# Fitting a nanobody to the toxin RelE

How do you cover a greasy patch that is ringed with charge? This site on the bacterial addiction module toxin RelE mixes leucines and isoleucines with lysines, next to a glycine-rich loop that offers little but backbone. A binder has to find a shape and a chemistry that suit all three.

Target sequence: MRPKGKPVDWIGSSREDLKFFPDEVQQAFGFGLCRVQLGELPPSAKPLKGNLGGVYELRERYEGNAYRVVYIAKLKEKIYVLHCFQKKSKSGIAVPPKEMDLIVQRLKLAIVDSKGATP

Starting nanobody: QVQLQESGGGLVQAGGSLRLSCAVSGSNFRINRGDWYRQAPGKQRELVASLFSPSVIVYADSVKGRFTITRDNAKNTVYLQMNSLKPEDTAVYYCHADVSPRSNEFEEYDYWGQGTQVTVSS

Computed backbone of the complex, before any changes:
């Protein structure tokens, strides 16, 4: 039997935020996340800046717009999706500070969830 | 074999300070990430602090602002500075760390220390 992929936990509004993307973008991210659940690093995945320790972003482009899904796969039991957003500027600004603050906040929630009490 | 060695526990009066240390026994390994847990008698072990990465540190709400977790890479040691100690901080404190052999950074193992008693008198 092939092992089932690692389950995904969607932190906060991350799943709802993804559902506002165009259907084609949702499908592409769904495929990318499936690969992550199987332990792969999708070709579009890049490490997120900020020295966050294993946080990656999936990148998709569609009709001139750029979309991002930020996740961490190295935690014990689950893949955590931390934030999904459209990059609204073509400038060199990588991740706006408010998006980065949310990612860090949700990463801390994921860490606490993954390191719950053990006997 | 790898063991984590905690030190720095002891008896202290409320309001006092202690610094706990967690070091890998033997020079062949390094600490990648470190956590401190604590367990009071009759209670479940709880996370106190996690140094997940240089930029990502997590604290239990009960210790925020009083405890600080740090790492000294040169000494291969994780510290927990505990200030403004309260009687409810009394517990055995355990280090849990992710380590790698210095000869093979791709091998990662996690270990628990034996624990160090912290007792805060009222």
């Amino acid at each position: 039997m092939r092992p089932k992929g690692k389950p995904v936990d969607w932190i906060g509004s991350s799943r709802e935020d993804l559902k506002f993307f165009p259907d084609e973008v949702q499908q592409a991210f769904g495929f990318g996340l499936c690969r992550v659940q199987l332990g792969e690093l999708p070709p579009s995945a890049k490490p997120l800046k900020g020295n966050l320790g294993g946080v990656y972003e999936l990148r998709e482009r569609y009709e001139g717009n750029a979309y991002r899904v930020v996740y961490i796969a190295k935690l014990k039991e689950k893949i955590y999706v931390l934030h999904c957003f459209q990059k609204k500027s073509k400038s060199g600004i990588a991740v706006p500070p408010k998006e980065m603050d949310l990612i860090v906040q949700r990463l801390k929630l994921a860490i606490v969830d993954s390191k719950g009490a053990t006997p | 074999q790898v063991q984590l060695q905690e030190s720095g526990g002891g008896l202290v009066q409320a309001g006092g300070s202690l610094r706990l240390s967690c070091a890998v026994s033997g020079s062949n390994f390094r600490i990648n990430r470190g956590d401190w847990y604590r367990q009071a008698p009759g209670k479940q072990r709880e996370l106190v602090a996690s140094l997940f990465s240089p930029s990502v540190i997590v604290y239990a709400d009960s210790v925020k602002g009083r405890f600080t977790i740090t790492r000294d890479n040169a000494k291969n040691t994780v510290y927990l500075q505990m200030n403004s100690l309260k009687p409810e901080d009394t517990a055995v404190y355990y280090c849990h760390a992710d380590v790698s052999p210095r000869s093979n950074e791709f091998e990662e193992y996690d270990y628990w220390g034996q624990g160090t008693q912290v007792t805060v008198s009222s």

Every structure and outcome here is computed, and none has been tested at the bench. Residues are numbered sequentially along each chain, not by an antibody scheme. Mutations are always in the nanobody, and each mutant is built on, and compared with, the best design so far.

## CDR2 and the target's helix

Is S50→G a neutral change for binding? Prediction: no, it is very detrimental. S50 in CDR2 rests against K115 on the target's helix, while the glycine mutant has no reliable docked position. Removing the side chain may both lose that contact and loosen the loop.

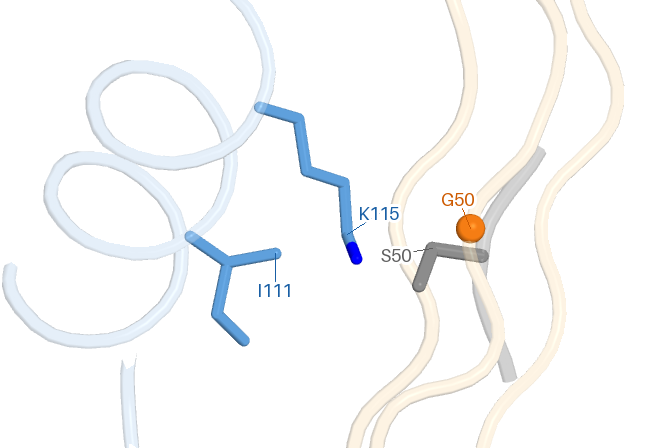
S50→G near target I111 and K115, with the old side chain in gray, the new in orange and target residues in blue. Throughout, dashed lines are the polar contacts of just the one model drawn; the description keeps to bonds found in a majority of the models.

On a budget that covers only better binders, does S50→P with I57→K qualify? Prediction: it doesn't; binding falls sharply. S50 meets target K115 and I57 grazes target K108, but the mutant cannot be placed with confidence. Proline could strain the backbone, or the new lysine could be repelled by K108.

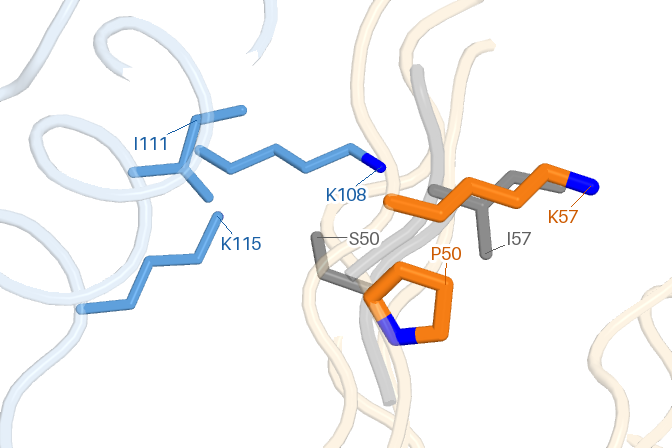
S50→P and I57→K laid onto the earlier design's pose, near target K108, I111 and K115.

Is the F52→L mutant a weaker or stronger partner? Prediction: much weaker, it appears. The F52 ring in CDR2 nestles among target G53, I72, K74, L75 and I111. Leucine yields no convincing complex, which suggests that being hydrophobic is not enough here.

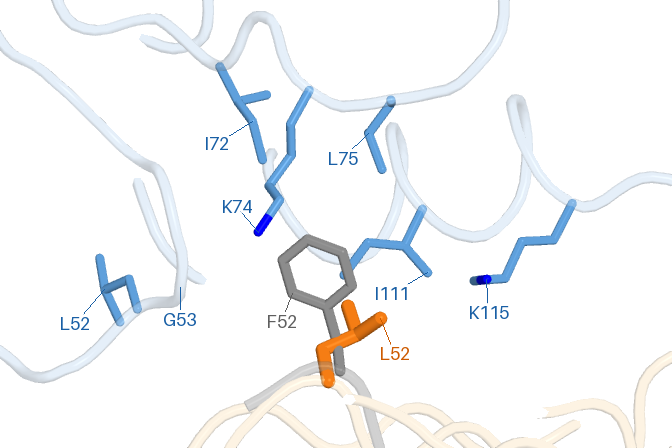
F52→L laid onto the earlier design's pose, among target G53, I72, K74, L75 and I111.

Good or bad for binding: D35→Y with V56→M? Prediction: very bad. D35 in CDR1 forms a salt bridge with target K115, and V56 in CDR2 touches target L52 and L107. The mutant has no dependable binding mode. Tyrosine gives up the charge and methionine is longer and floppier than valine, so either could be responsible.

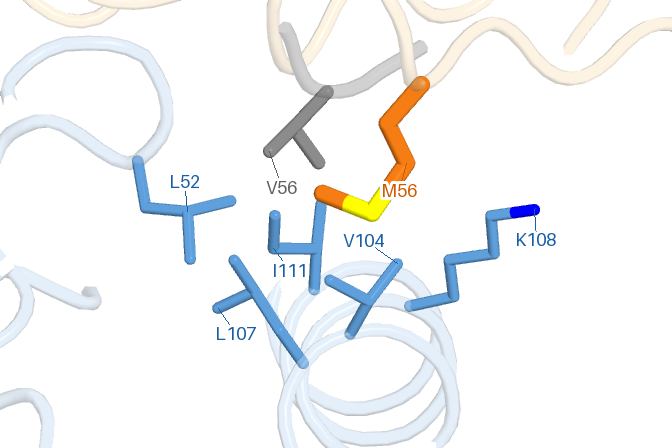
V56→M near target L52, V104 and L107.

Briefly: F52→L plus P54→R, and binding? Prediction: greatly impaired. The pair replaces the ring and a CDR2 proline that leans on target N51, and the docking becomes uncertain. F52→L does that by itself, so all we learn about arginine is that it offers no rescue.

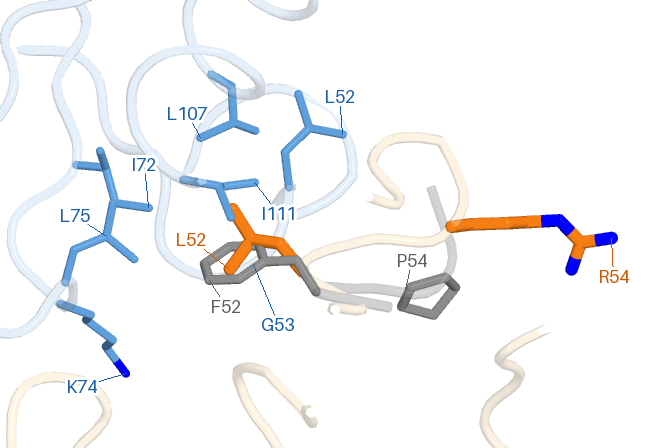
F52→L and P54→R near target L52, G53, I72 and I111.

True or false: F52→M would favor binding. Prediction: false; it would strongly disfavor it. Methionine is flexible enough to adapt to many pockets, yet the model cannot settle on a complex. It probably lacks the broad, rigid face that F52 spreads between target G53 and I111.

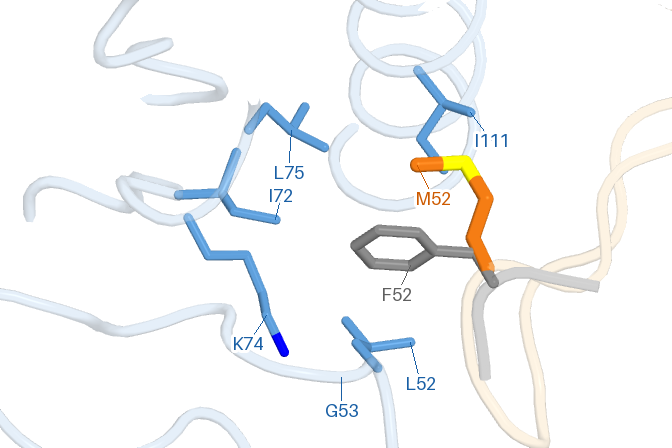
F52→M laid onto the earlier design's pose, among target G53, I72, K74, L75 and I111.

## Around the target's N51 and L52

Does P54→L leave binding unchanged? Prediction: no, it does a great deal of harm. P54 touches only target N51, yet leucine leaves the nanobody without a clear seat. Proline restricts its own backbone, so it may hold the CDR2 turn in shape for its neighbors.

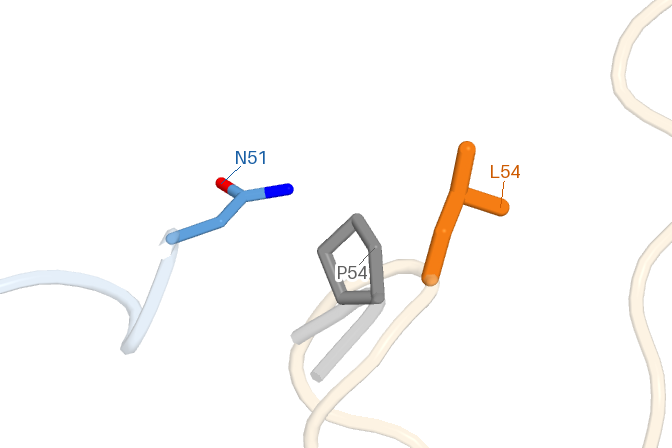
P54→L laid onto the earlier design's pose, beside target N51.

If only gains are worth paying for, does V56→W make the cut? Prediction: it doesn't; binding drops steeply. V56 tucks against target L52 and L107, and no trustworthy arrangement emerges with tryptophan. The large indole is plausibly too much for this space.

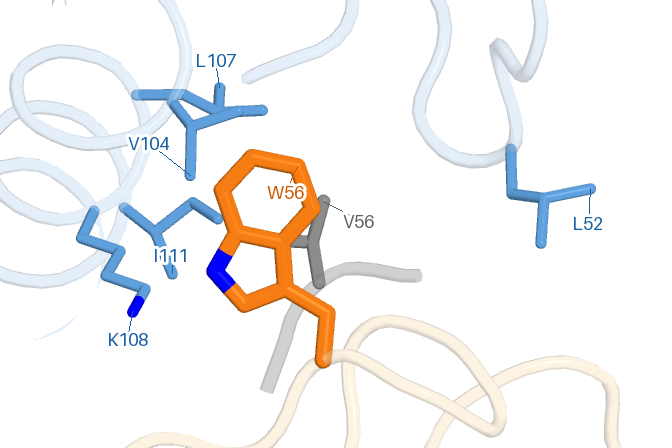
V56→W near target L52, V104, L107 and I111.

Do S53→N and V56→I together make a weaker or stronger partner? Prediction: far weaker, apparently. S53 in CDR2 hydrogen bonds to the backbone of target N51, and V56 lies against target L52 and L107. With both replaced, the docking is too uncertain to show which mutation is at fault.

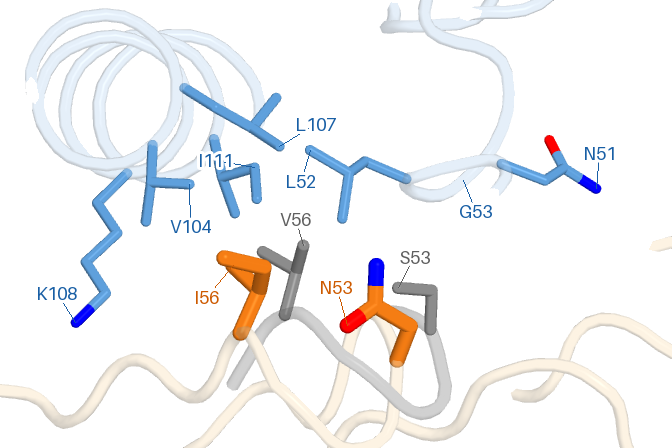
S53→N and V56→I near target N51, L52, V104 and L107.

Good or bad: F52→Y with V58→G? Prediction: bad, by a wide margin. The pair adds a hydroxyl to the ring and removes the CDR2 side chain that covers target K108 and I111. No credible complex results, and either change could have disturbed the packing around I111.

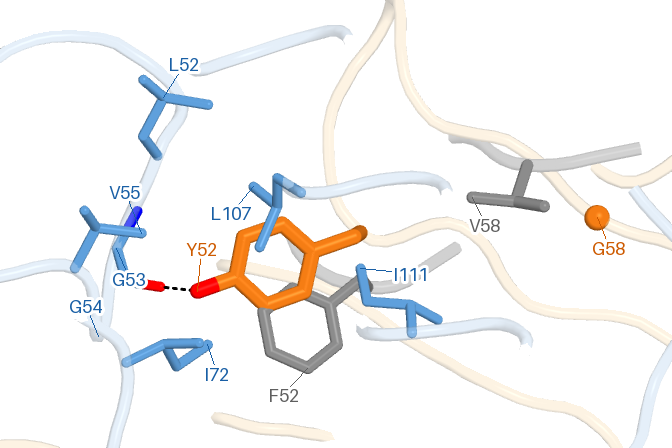
F52→Y and V58→G near target G53, I72, L107 and I111.

In short, what does V56→I alone do to binding? Prediction: it improves it. Isoleucine keeps valine's contacts with target L52 and L107 and also reaches V104. One extra carbon on the same branched shape seems to fill space where tryptophan does not fit. This also points to S53→N as the likely problem in the earlier pair. I56 is carried forward.

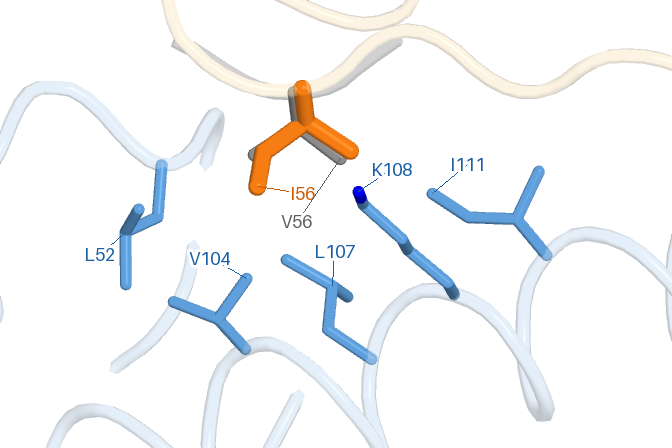
V56→I against target L52, V104 and L107.

## Beside the target's G53

True or false: on the design that now carries I56, F52→Y would favor binding. Prediction: false; it would disfavor it. Tyrosine hydrogen bonds to the backbone of target G53 and still touches G53 and I111, but loses phenylalanine's contacts with I72, K74 and L75. Nanobody S55 also loses its hydrogen bond to the backbone of target G50. The new bond apparently does not pay for the disruption.

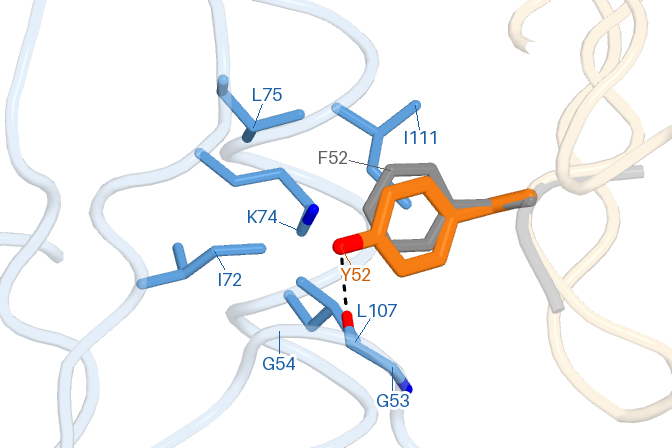
F52→Y near target G53, I72, K74, L75 and I111.

Is F52→Y combined with E107→L neutral? Prediction: no, it is detrimental. Tyrosine again bonds to target G53 and this time keeps I72, but the K74 and L75 contacts and the S55 bond to target G50 are still missing. The nanobody's position 107, in CDR3, makes no lasting contact as either residue, so tyrosine is the likelier cause.

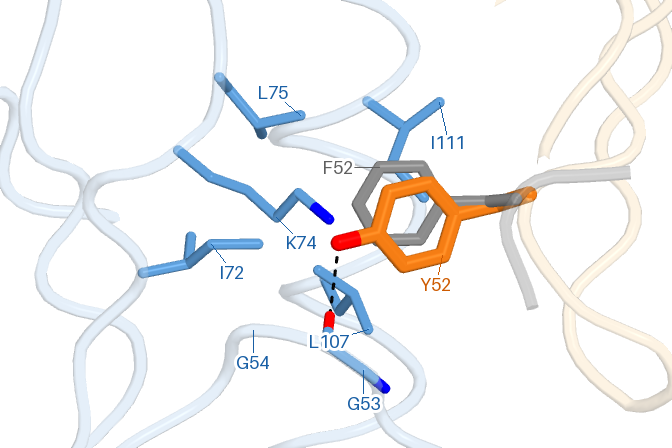
F52→Y near target G53, I72, L75 and I111, in the mutant that also carries E107→L.

With funds only for improvements, does R33→W with S53→Y qualify? Prediction: it doesn't; binding goes down. R33 in CDR1 sits near the like charge of target K74, whereas W33 just brushes target K115. Y53 trades serine's hydrogen bond to the target's N51 backbone for one to G53, and packs against L52, G53, L107 and I111.

Nanobody I56 picks up target K108, but V58 loses it, F52 loses target G53, and S55 loses its bond to target G50. The bulky tyrosine may be displacing its neighbors, though the two mutations cannot be separated.

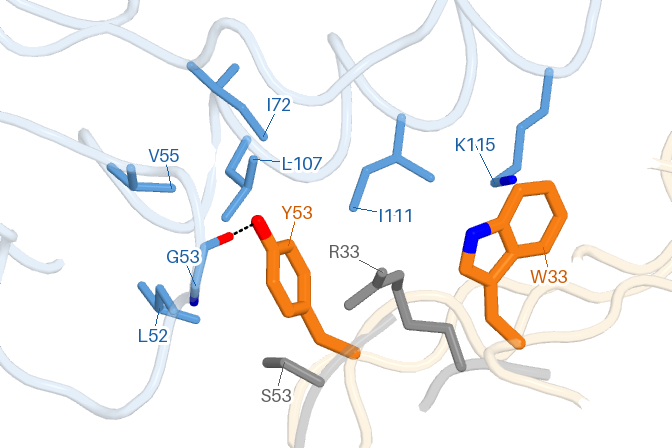
R33→W and S53→Y near target L52, G53, L107, I111 and K115.

## The lysine rim

Weaker or stronger with D110→Y? Prediction: weaker, it seems. D110 in CDR3 forms a salt bridge with target K76, while tyrosine only skims target K115. Nanobody F52 also loses touch with target K74. A glancing aromatic contact looks like a poor exchange for a charge pair.

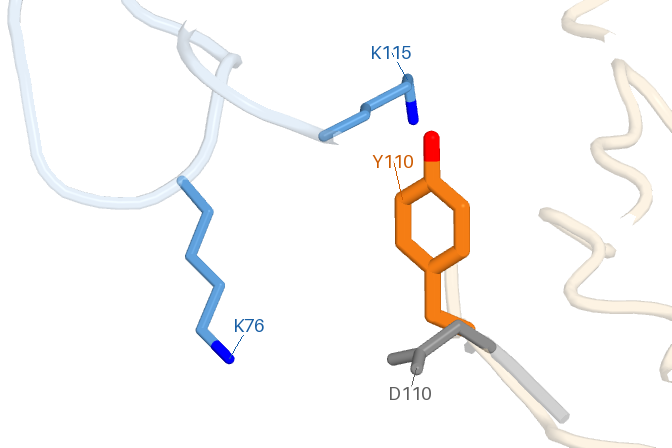
D110→Y near target K76 and K115.

Is R33→E good or bad for binding? Prediction: good. Arginine puts a positive charge near target K74, whereas glutamate forms salt bridges with both K74 and K115. Nanobody E108 gives up its own bridge to K74, but S53 gains a hydrogen bond to the target's L52 backbone and S55 packs against N51. Turning repulsion into attraction is the likely reason for the gain, and E33 joins I56 in the best design so far.

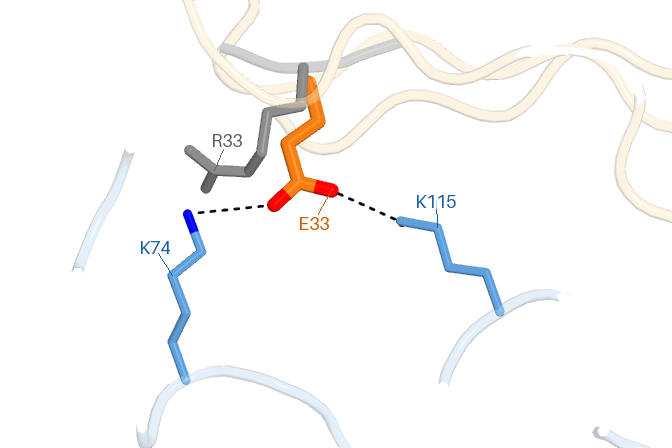
R33→E with target K74 and K115.

## CDR2 and CDR3

Briefly: F52→N and binding? Prediction: severely impaired. Even with E33 and I56 in place, the mutant has no well-defined position on the target. A small polar amide is presumably unable to replace the ring's packing against target I72, L75 and I111.

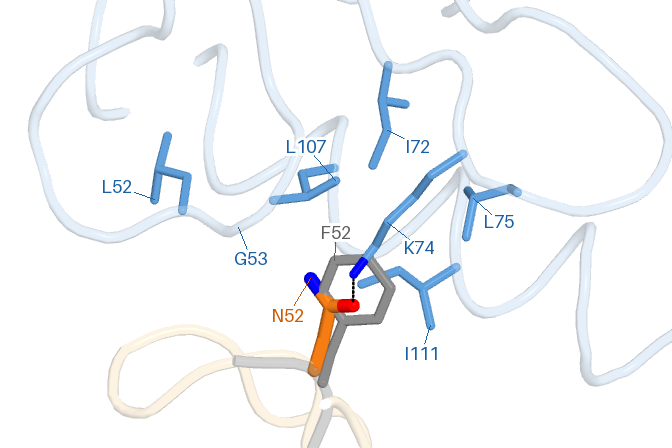
F52→N among target G53, I72, K74, L75 and I111.

True or false: S55→V with F106→G would favor binding. Prediction: true. V55 in CDR2 still packs against target N51 but lacks serine's hydrogen bonds to the G50 and N51 backbone, and S53 loses its bond to target L52. Position 106 in CDR3 has no persistent contact before or after. The contacts do not explain the gain, and neither mutation is tested alone. Both are kept.

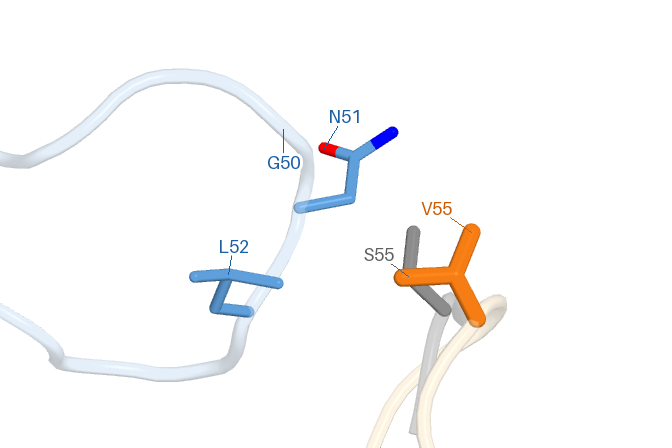
S55→V beside target G50, N51 and L52.

## What RelE asks of a binder

The best design overall carries R33→E, S55→V, V56→I and F106→G. It is predicted to bind far better than the start, although the modelled interface is only moderately confident.

Final nanobody: QVQLQESGGGLVQAGGSLRLSCAVSGSNFRINEGDWYRQAPGKQRELVASLFSPVIIVYADSVKGRFTITRDNAKNTVYLQMNSLKPEDTAVYYCHADVSPRSNEGEEYDYWGQGTQVTVSS

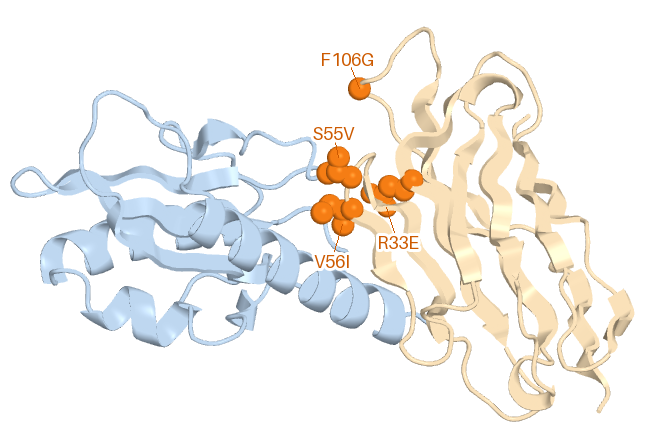
The final complex, with the target in pale blue, the nanobody in pale orange and side chains that differ from the start as orange spheres.

The predictions favor a hydrophobic center built on CDR2. They prefer phenylalanine at position 52, against target G53, I72, K74, L75 and I111, over leucine, methionine, asparagine or tyrosine. Position 56 suits isoleucine, which packs on target L52 and L107 in the final model, and V58 covers target K108 and I111.

Around that center, the predictions favor acids facing the target's lysines: E33 for K74 and K115, D35 for K115, and D110, which pairs with K76 when it is tested. The nanobody's S50 and framework residues Y37 and L47 also pack against K115. Along the target's loop, the favored design keeps a small S53 bonded to the N51 backbone and a proline at 54, while position 55 can do without its hydroxyl, at least alongside G106.

The changes to avoid, by these predictions, are a positive charge at position 33, tryptophan at 56, glycine at 50, leucine at 54, tyrosine at 110, and any tested replacement of the F52 ring.